Stepwise replacements in a nanobody against a bacterial 4Fe-4S dicluster domain-containing protein

Target sequence: MSDHYLFQNEKSCIGCQSCEVQCKTNKSLPQGPKPCQVITIGPRFIGNLPRASYIFISCHHCDIPWCVTACPTGAMRKRPEDGIVFIREEDCVGCKTCITACPWGAPQWNPESGKVVKCDYCMDRIDQGLKPACVTICTTQCLNFVPADQIPQVKRELYARFVAESETN

Starting nanobody, numbered sequentially along the chain: QVQLVETGGGLVQPGGSLKLSCAASGSTSDIDVMGWYRQAPGKQRELVATMNYKGSTYSEDSVKGRFTISRDNAKNTVYLQMNSLKPEDTAVYYCNARLYTDTRDKYWGQGTQVTVSS

Structure prediction before any mutation:
Amino acid sequence: MSDHYLFQNEKSCIGCQSCEVQCKTNKSLPQGPKPCQVITIGPRFIGNLPRASYIFISCHHCDIPWCVTACPTGAMRKRPEDGIVFIREEDCVGCKTCITACPWGAPQWNPESGKVVKCDYCMDRIDQGLKPACVTICTTQCLNFVPADQIPQVKRELYARFVAESETN
Amino acid sequence: QVQLVETGGGLVQPGGSLKLSCAASGSTSDIDVMGWYRQAPGKQRELVATMNYKGSTYSEDSVKGRFTISRDNAKNTVYLQMNSLKPEDTAVYYCNARLYTDTRDKYWGQGTQVTVSS
């Protein structure tokens, strides 16, 4: 299977945070760790109306993942078939080195297990032909999970719709 | 296929030192993590210390400050310097290796006995 990537059409996000909740529920996580997160930036004013930006952040599943390089036990792995970066919980010793190695905060600390948890694109669902839980629950369908070679076309279509809608208003 | 051979075990008095050595042979170019586990009689095998190819290390709390893991990547050899040994460190010590290209394979040595007796 080709590498798939998750990205947000920011203009469609309403900040409902359903993706965060569903992700935590799907992984049975306590309060604290968030493998994905919607961060609110703002407000900024457009005319007389305040506008906030809602930015979705999760693991980027890097080609050369620093979290894998940092892991002393090999618990952090990259799957060769699809490039998903995941953590094998049974091999995690809770050293937190991967947390400091990641430049955008993808690995999370789970204090109840004493182990690291991270977005794995819901690989159990992916292996069954389903989409990640965050994509499935997104109320405005702003989260896209597509093969890397299709991302440019998807982004072009989203931008074209934005331009067309802006012109009719 | 990776084969691991441990050396350096033996009998030592409390407070003494030993240095374990484990040499890997065979298809060694893909080895990422090497490390040491131990198993005392009637207990499960437990992690002692590990080091990945880039030098990131972990040591179990009960051995921190006393045991030091080191590695010579050119020789595909991992070492465990054990200082200030205690009777509770008595166990069979096993060398372990993991490949970065195969997420499921853990390779084990035959084990070497370490006995700390008063």
């Amino acid at each position: 299977m080709s590498d798939h990537y998750l990205f947000q059409n920011e203009k469609s996000c309403i900040g409902c945070q359903s993706c965060e909740v569903q992700c935590k529920t799907n992984k049975s996580l306590p309060q604290g760790p968030k493998p994905c997160q919607v961060i609110t930036i703002g407000p900024r004013f457009i005319g007389n109306l305040p506008r906030a930006s809602y930015i979705f952040i999760s693991c980027h599943h890097c080609d050369i993942p620093w979290c894998v390089t940092a892991c002393p036990t090999g618990a952090m792995r990259k799957r060769p078939e699809d490039g998903i970066v995941f953590i094998r919980e049974e091999d995690c010793v809770g050293c937190k080195t991967c947390i400091t190695a990641c430049p955008w905060g993808a690995p999370q600390w789970n204090p109840e297990s004493g182990k690291v948890v991270k977005c794995d694109y819901c690989m159990d669902r992916i292996d069954q032909g389903l989409k990640p839980a965050c994509v499935t629950i997104c109320t405005t369908q702003c989260l896209n999970f597509v093969p890397a070679d299709q991302i440019p076309q998807v982004k072009r279509e989203l931008y074209a719709r934005f331009v067309a809608e802006s012109e009719t208003n | 296929q990776v084969q691991l051979v441990e050396t350096g075990g033996g009998l030592v008095q409390p407070g003494g030192s030993l240095k374990l050595s484990c040499a890997a042979s065979g298809s060694t170019s893909d080895i990422d993590v090497m490390g040491w586990y131990r198993q005392a009689p009637g207990k499960q095998r437990e992690l002692v210390a590990t080091m990945n190819y880039k030098g990131s290390t972990y040591s179990e709390d009960s051995v921190k400050g006393r045991f030091t893991i080191s590695r010579d990547n050119a020789k595909n050899t991992v070492y465990l310097q054990m200082n200030s040994l205690k009777p509770e460190d008595t166990a069979v010590y096993y060398c372990n290796a993991r490949l970065y290209t195969d997420t499921r394979d853990k390779y084990w040595g035959q084990g070497t006995q370490v006995t700390v007796s008063s």

All structures and binding effects described here come from computational prediction, not from experiment.

Round 1 changes the starting nanobody, the initial baseline, with V to Y at position 33 in CDR1 and S to D at position 56 in CDR2. Both original residues rest against target P72; V33 also touches target T73, and S56 hydrogen bonds to the backbone of target A70. The predicted effect is strongly negative, with no reliable binding arrangement. The tyrosine may crowd this loop, or the aspartate may face backbone carbonyls unfavorably. The baseline stays.

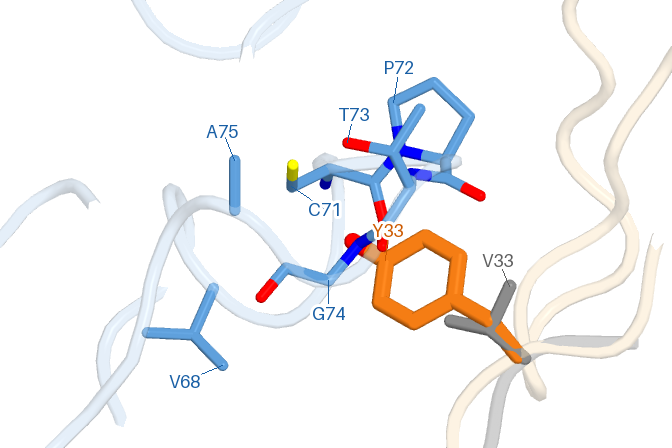
V to Y at position 33, overlaid on the earlier pose near target P72 and T73, with the old side chain gray, the new one orange and target residues blue. Each close-up shows one of several predicted models, with close polar atoms joined by dashes; only those that persist from model to model count as bonds in the text.

Round 2 combines T to D at position 57 in CDR2 with L to W at position 99 in CDR3. T57 only grazes target P72, while L99 hydrogen bonds through its backbone to target R77. Predicted binding is essentially unchanged, and neither replacement is kept. The contacts persist, probably because neither side chain contributes much: any residue with a suitably placed backbone could make the bond at 99.

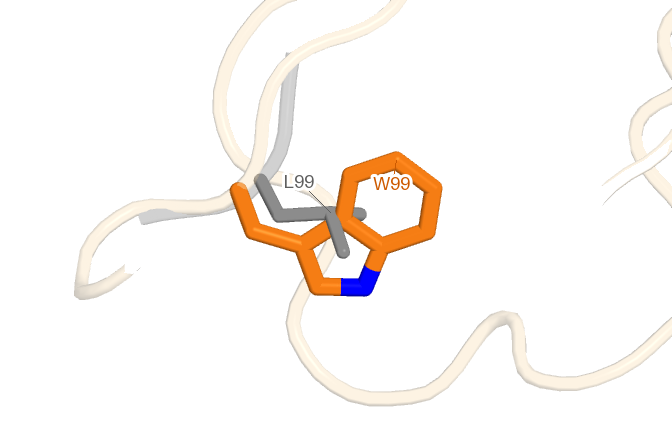
L to W at position 99, with no target residue near enough to be drawn.

Round 3 tests S to T at position 56, where the serine meets the target's A70 backbone and P72 ring. The predicted effect is neutral, so serine stays. T56 loses the hydrogen bond but lies against both residues, suggesting that packing can substitute for it.

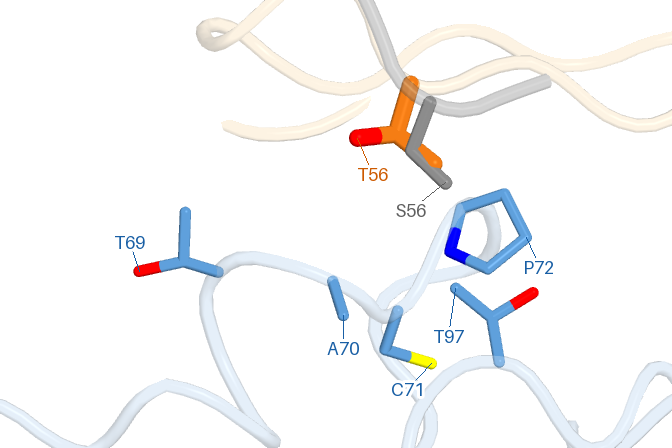
S to T at position 56, beside target A70 and P72.

In round 4, CDR3 receives R to Q at position 104 and K to Y at position 106. R104 brushes target R88, and K106 forms a salt bridge with target D91. Little change in binding is predicted, and the baseline stands. Q104 remains peripheral, while Y106 hydrogen bonds to D91 and leans against it, perhaps compensating for the salt bridge. Nearby, binder T103 gains a backbone bond to target R77 as L99 loses its own.

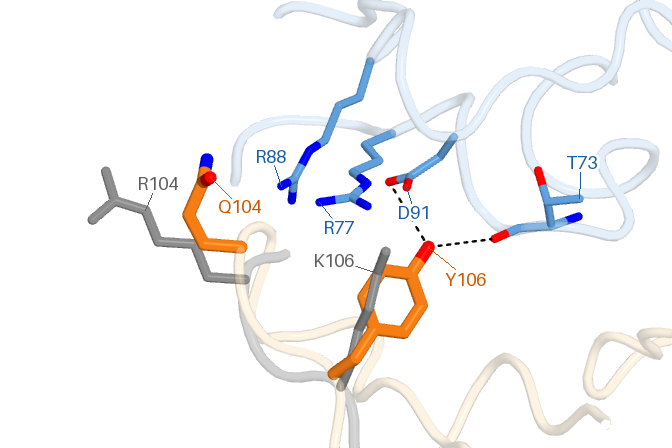
R to Q at position 104 and K to Y at position 106, near target R88 and D91.

Round 5 introduces N to S at position 52 in CDR2. The asparagine hydrogen bonds to the backbone of target T69 and C71. This replacement is predicted to impair binding and is discarded. S52 makes only glancing contact there, probably because its short side chain cannot reach the backbone groups that the amide engages.

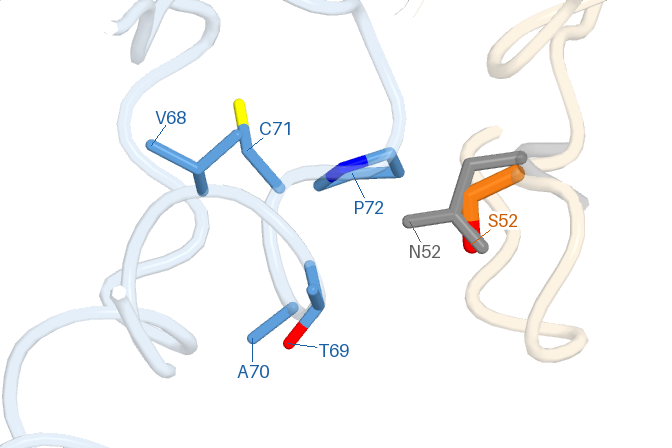
N to S at position 52, facing target T69, C71 and P72.

Round 6 makes the replacement Y to L at position 58, whose CDR2 ring lies against target P72 and V93. The predicted effect is strongly negative, and tyrosine is retained. No dependable complex emerges. Aromatic faces pack well against proline, so leucine, although hydrophobic, may lack the necessary shape and reach.

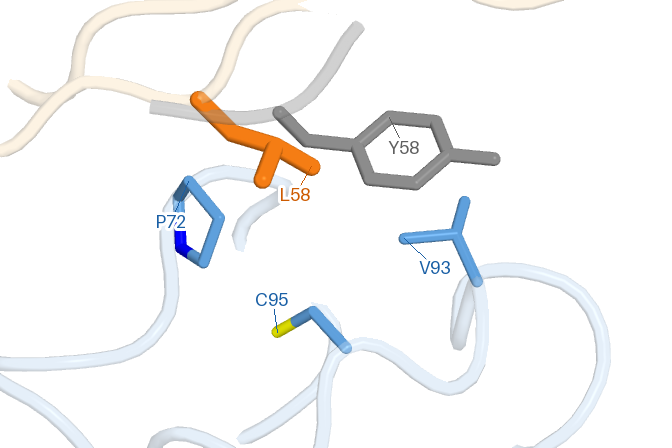
Y to L at position 58, near target P72 and V93.

Round 7 alters CDR2 with T to V at position 50, N to F at position 52 and K to H at position 54. T50 hydrogen bonds to the backbone of target P72, N52 does so with target T69 and C71, and K54 rests on T69. The set is predicted to impair binding severely and is dropped. The binder's placement becomes uncertain. Valine and phenylalanine side chains cannot supply those hydrogen bonds, a plausible cause, although individual effects are unresolved.

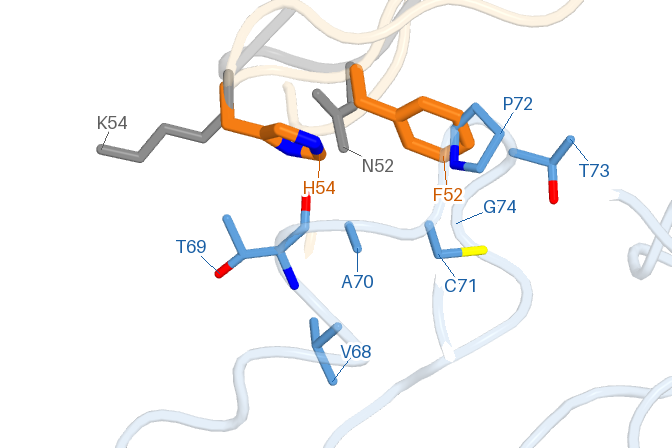
N to F at position 52 and K to H at position 54, overlaid on the earlier pose beside target T69, C71 and P72.

Round 8 pairs S to T at position 56 with R to Y at position 98 in CDR3. S56 contacts target A70 and P72. R98 bonds to the backbone of target T73 and forms a salt bridge with target D91, but sits near the target's positively charged R77 and R88. The predicted effect is neutral, leaving the baseline in place. T56 keeps the P72 contact, while Y98 spreads across target T73, G74, R77, R88 and D91, hydrogen bonding to the last. Reduced repulsion and broader packing may merely offset the lost interactions.

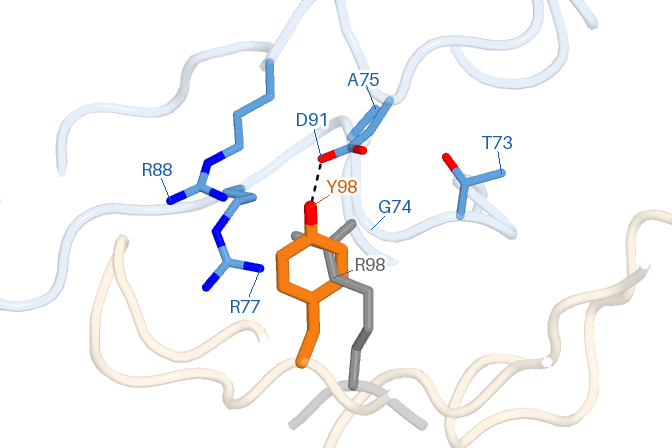
R to Y at position 98, among target T73, G74, R77, R88 and D91.

Round 9 tries Y to E at position 58, the residue covering target P72 and V93. A large impairment of binding is predicted, and the replacement is rejected. No credible pose is found. Glutamate removes the ring and would put a charge against nonpolar side chains, both likely drawbacks.

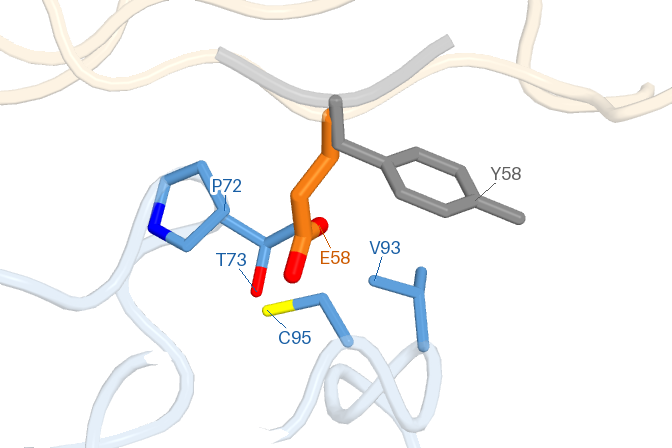
Y to E at position 58, overlaid on the earlier pose near target P72 and V93.

Round 10 combines Y to D at position 58, D to N at position 102 and T to G at position 103. Y58 lies on target P72 and V93. In CDR3, D102 skims target R77, while T103 rests against it and makes a backbone hydrogen bond to target R88. The predicted effect is strongly negative, so none is kept. The complex is again poorly defined. Given rounds 6 and 9, losing the ring could suffice, leaving the CDR3 effects unknown.

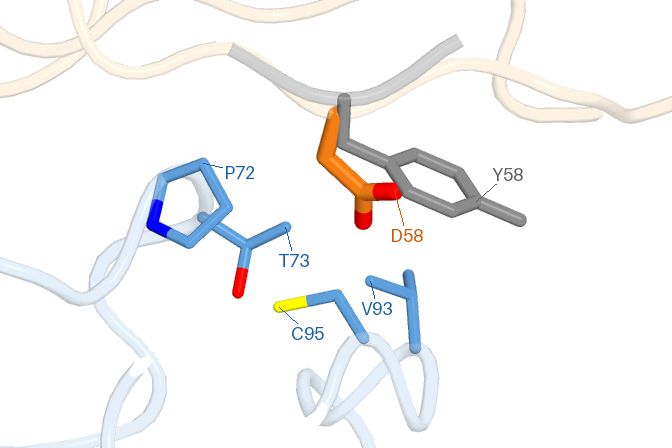
Y to D at position 58, overlaid on the earlier pose beside target P72 and V93.

Round 11 brings V to T at position 33, T to V at position 50 and N to Y at position 52. V33 touches target P72 and T73, while T50 and N52 bond to the target backbone at T69, C71 and P72. Together they are predicted to impair binding greatly, and the baseline holds. No trustworthy arrangement results. As in round 7, lost backbone bonds and a bulky ring at 52 are possible causes.

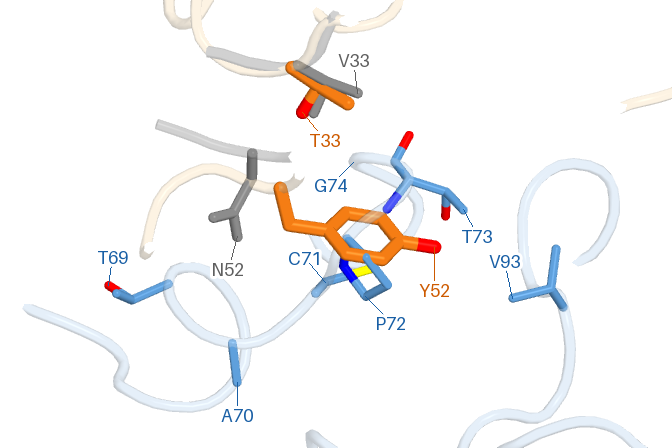
V to T at position 33 and N to Y at position 52, overlaid on the earlier pose near target T69, C71, P72 and T73.

Round 12 tests R to L at position 98. The arginine engages target T73 and D91 while lying close to target R77 and R88. The replacement is predicted to improve binding and enters the baseline. L98 simply rests on target G74. Elsewhere, binder D32 gains a salt bridge with R77, and T103 reaches target F86. Relief of charge repulsion probably helps, but tyrosine also removed the charge without a gain in round 8, so leucine's smaller size may matter too.

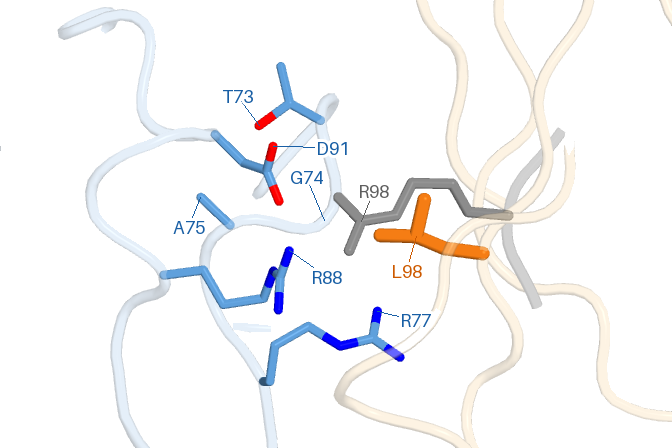
R to L at position 98, near target G74, R77, R88 and D91.

Round 13 adds S to Y at position 56 and Y to R at position 100 in CDR3. S56 contacts target A70 and P72, whereas Y100 lightly touches target R77 and K78. The predicted effect is positive, and both are carried forward. Y56 gives up the hydrogen bond but covers target T69, A70, P72 and T97, while R100 stays marginal. Binder D102 gains a backbone bond to R77, and D32 loses its salt bridge. The broader aromatic contact is the likelier explanation, though neither replacement is tested alone.

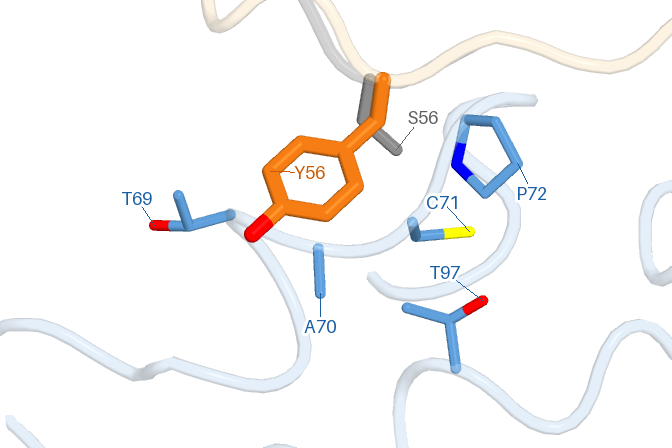
S to Y at position 56, beside target T69, A70, P72 and T97.

Round 14 applies M to Y at position 51 in CDR2, Y to T at position 56 and K to Y at position 106. M51 hardly meets target P72, Y56 covers the patch around it, and K106 pairs with target D91 near R88. Binding is predicted to be greatly impaired, and all are discarded. The model gives no reliable pose. T56 and Y106 were tolerated in earlier backgrounds, so Y51 may distort CDR2, but losing the Y56 ring could also contribute.

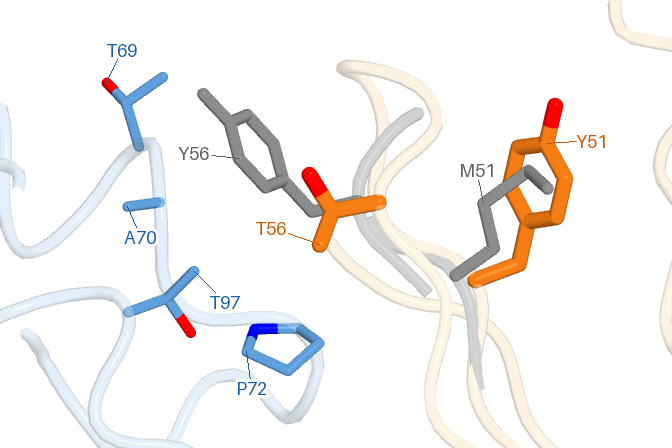
M to Y at position 51 and Y to T at position 56, near target T69, A70, P72 and T97.

Round 15 makes D to Y at position 32 in CDR1, T to I at position 103 and R to K at position 104. D32 and R104 only graze target R77 and R88, respectively; T103 touches target F86 and bonds through its backbone to R88. The combination is predicted to improve binding and becomes the baseline. Y32 hydrogen bonds to the backbone of target V68 and M76 and lies against target V68, G74 and R77. I103 keeps the backbone bond and contacts target R77, R79, P80 and F86, while K104 makes no lasting contact. The added packing at 32 and 103 plausibly explains the gain, although their shares cannot be separated.

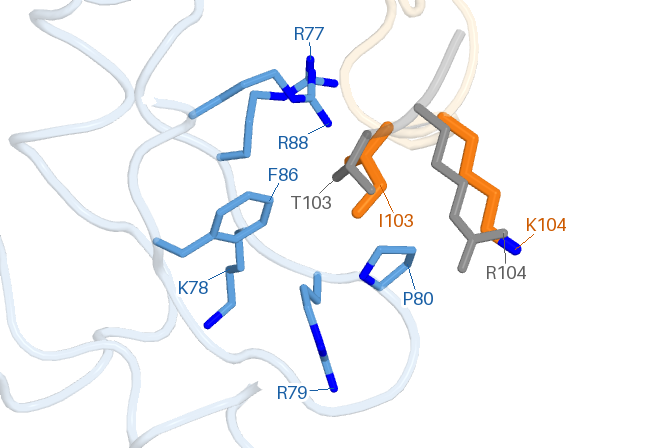
T to I at position 103 and R to K at position 104, near target R77, R79, P80, F86 and R88.

The best design overall carries Y32, Y56, L98, R100, I103 and K104. It has a confidently modelled interface and is predicted to bind far better than the starting nanobody.

Final nanobody: QVQLVETGGGLVQPGGSLKLSCAASGSTSDIYVMGWYRQAPGKQRELVATMNYKGYTYSEDSVKGRFTISRDNAKNTVYLQMNSLKPEDTAVYYCNALLRTDIKDKYWGQGTQVTVSS

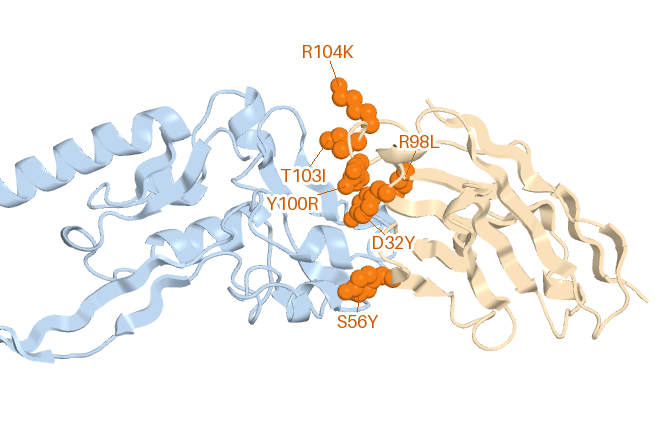
The final complex, with the target pale blue, the binder pale orange and side chains that differ from the start shown as orange spheres.

The predictions favor a binder that surrounds target P72 with aromatic rings and satisfies the neighboring backbone with compact polar side chains. Binder Y58 and N52 have the most direct support; V33, T50 and Y56 complete this patch, though they are varied only in combinations or, at 56, with a neutral smaller alternative. Around target R77, the predictions favor uncharged packing groups: leucine at binder position 98, and probably tyrosine at 32 and isoleucine at 103. Binder positions 99 and 103 supply backbone bonds, while lysine or tyrosine at 106 can engage target D91. They disfavor leucine or acidic residues at 58, shortening N52 and keeping arginine at 98, and, less certainly, bulky rings at 33, 51 or 52.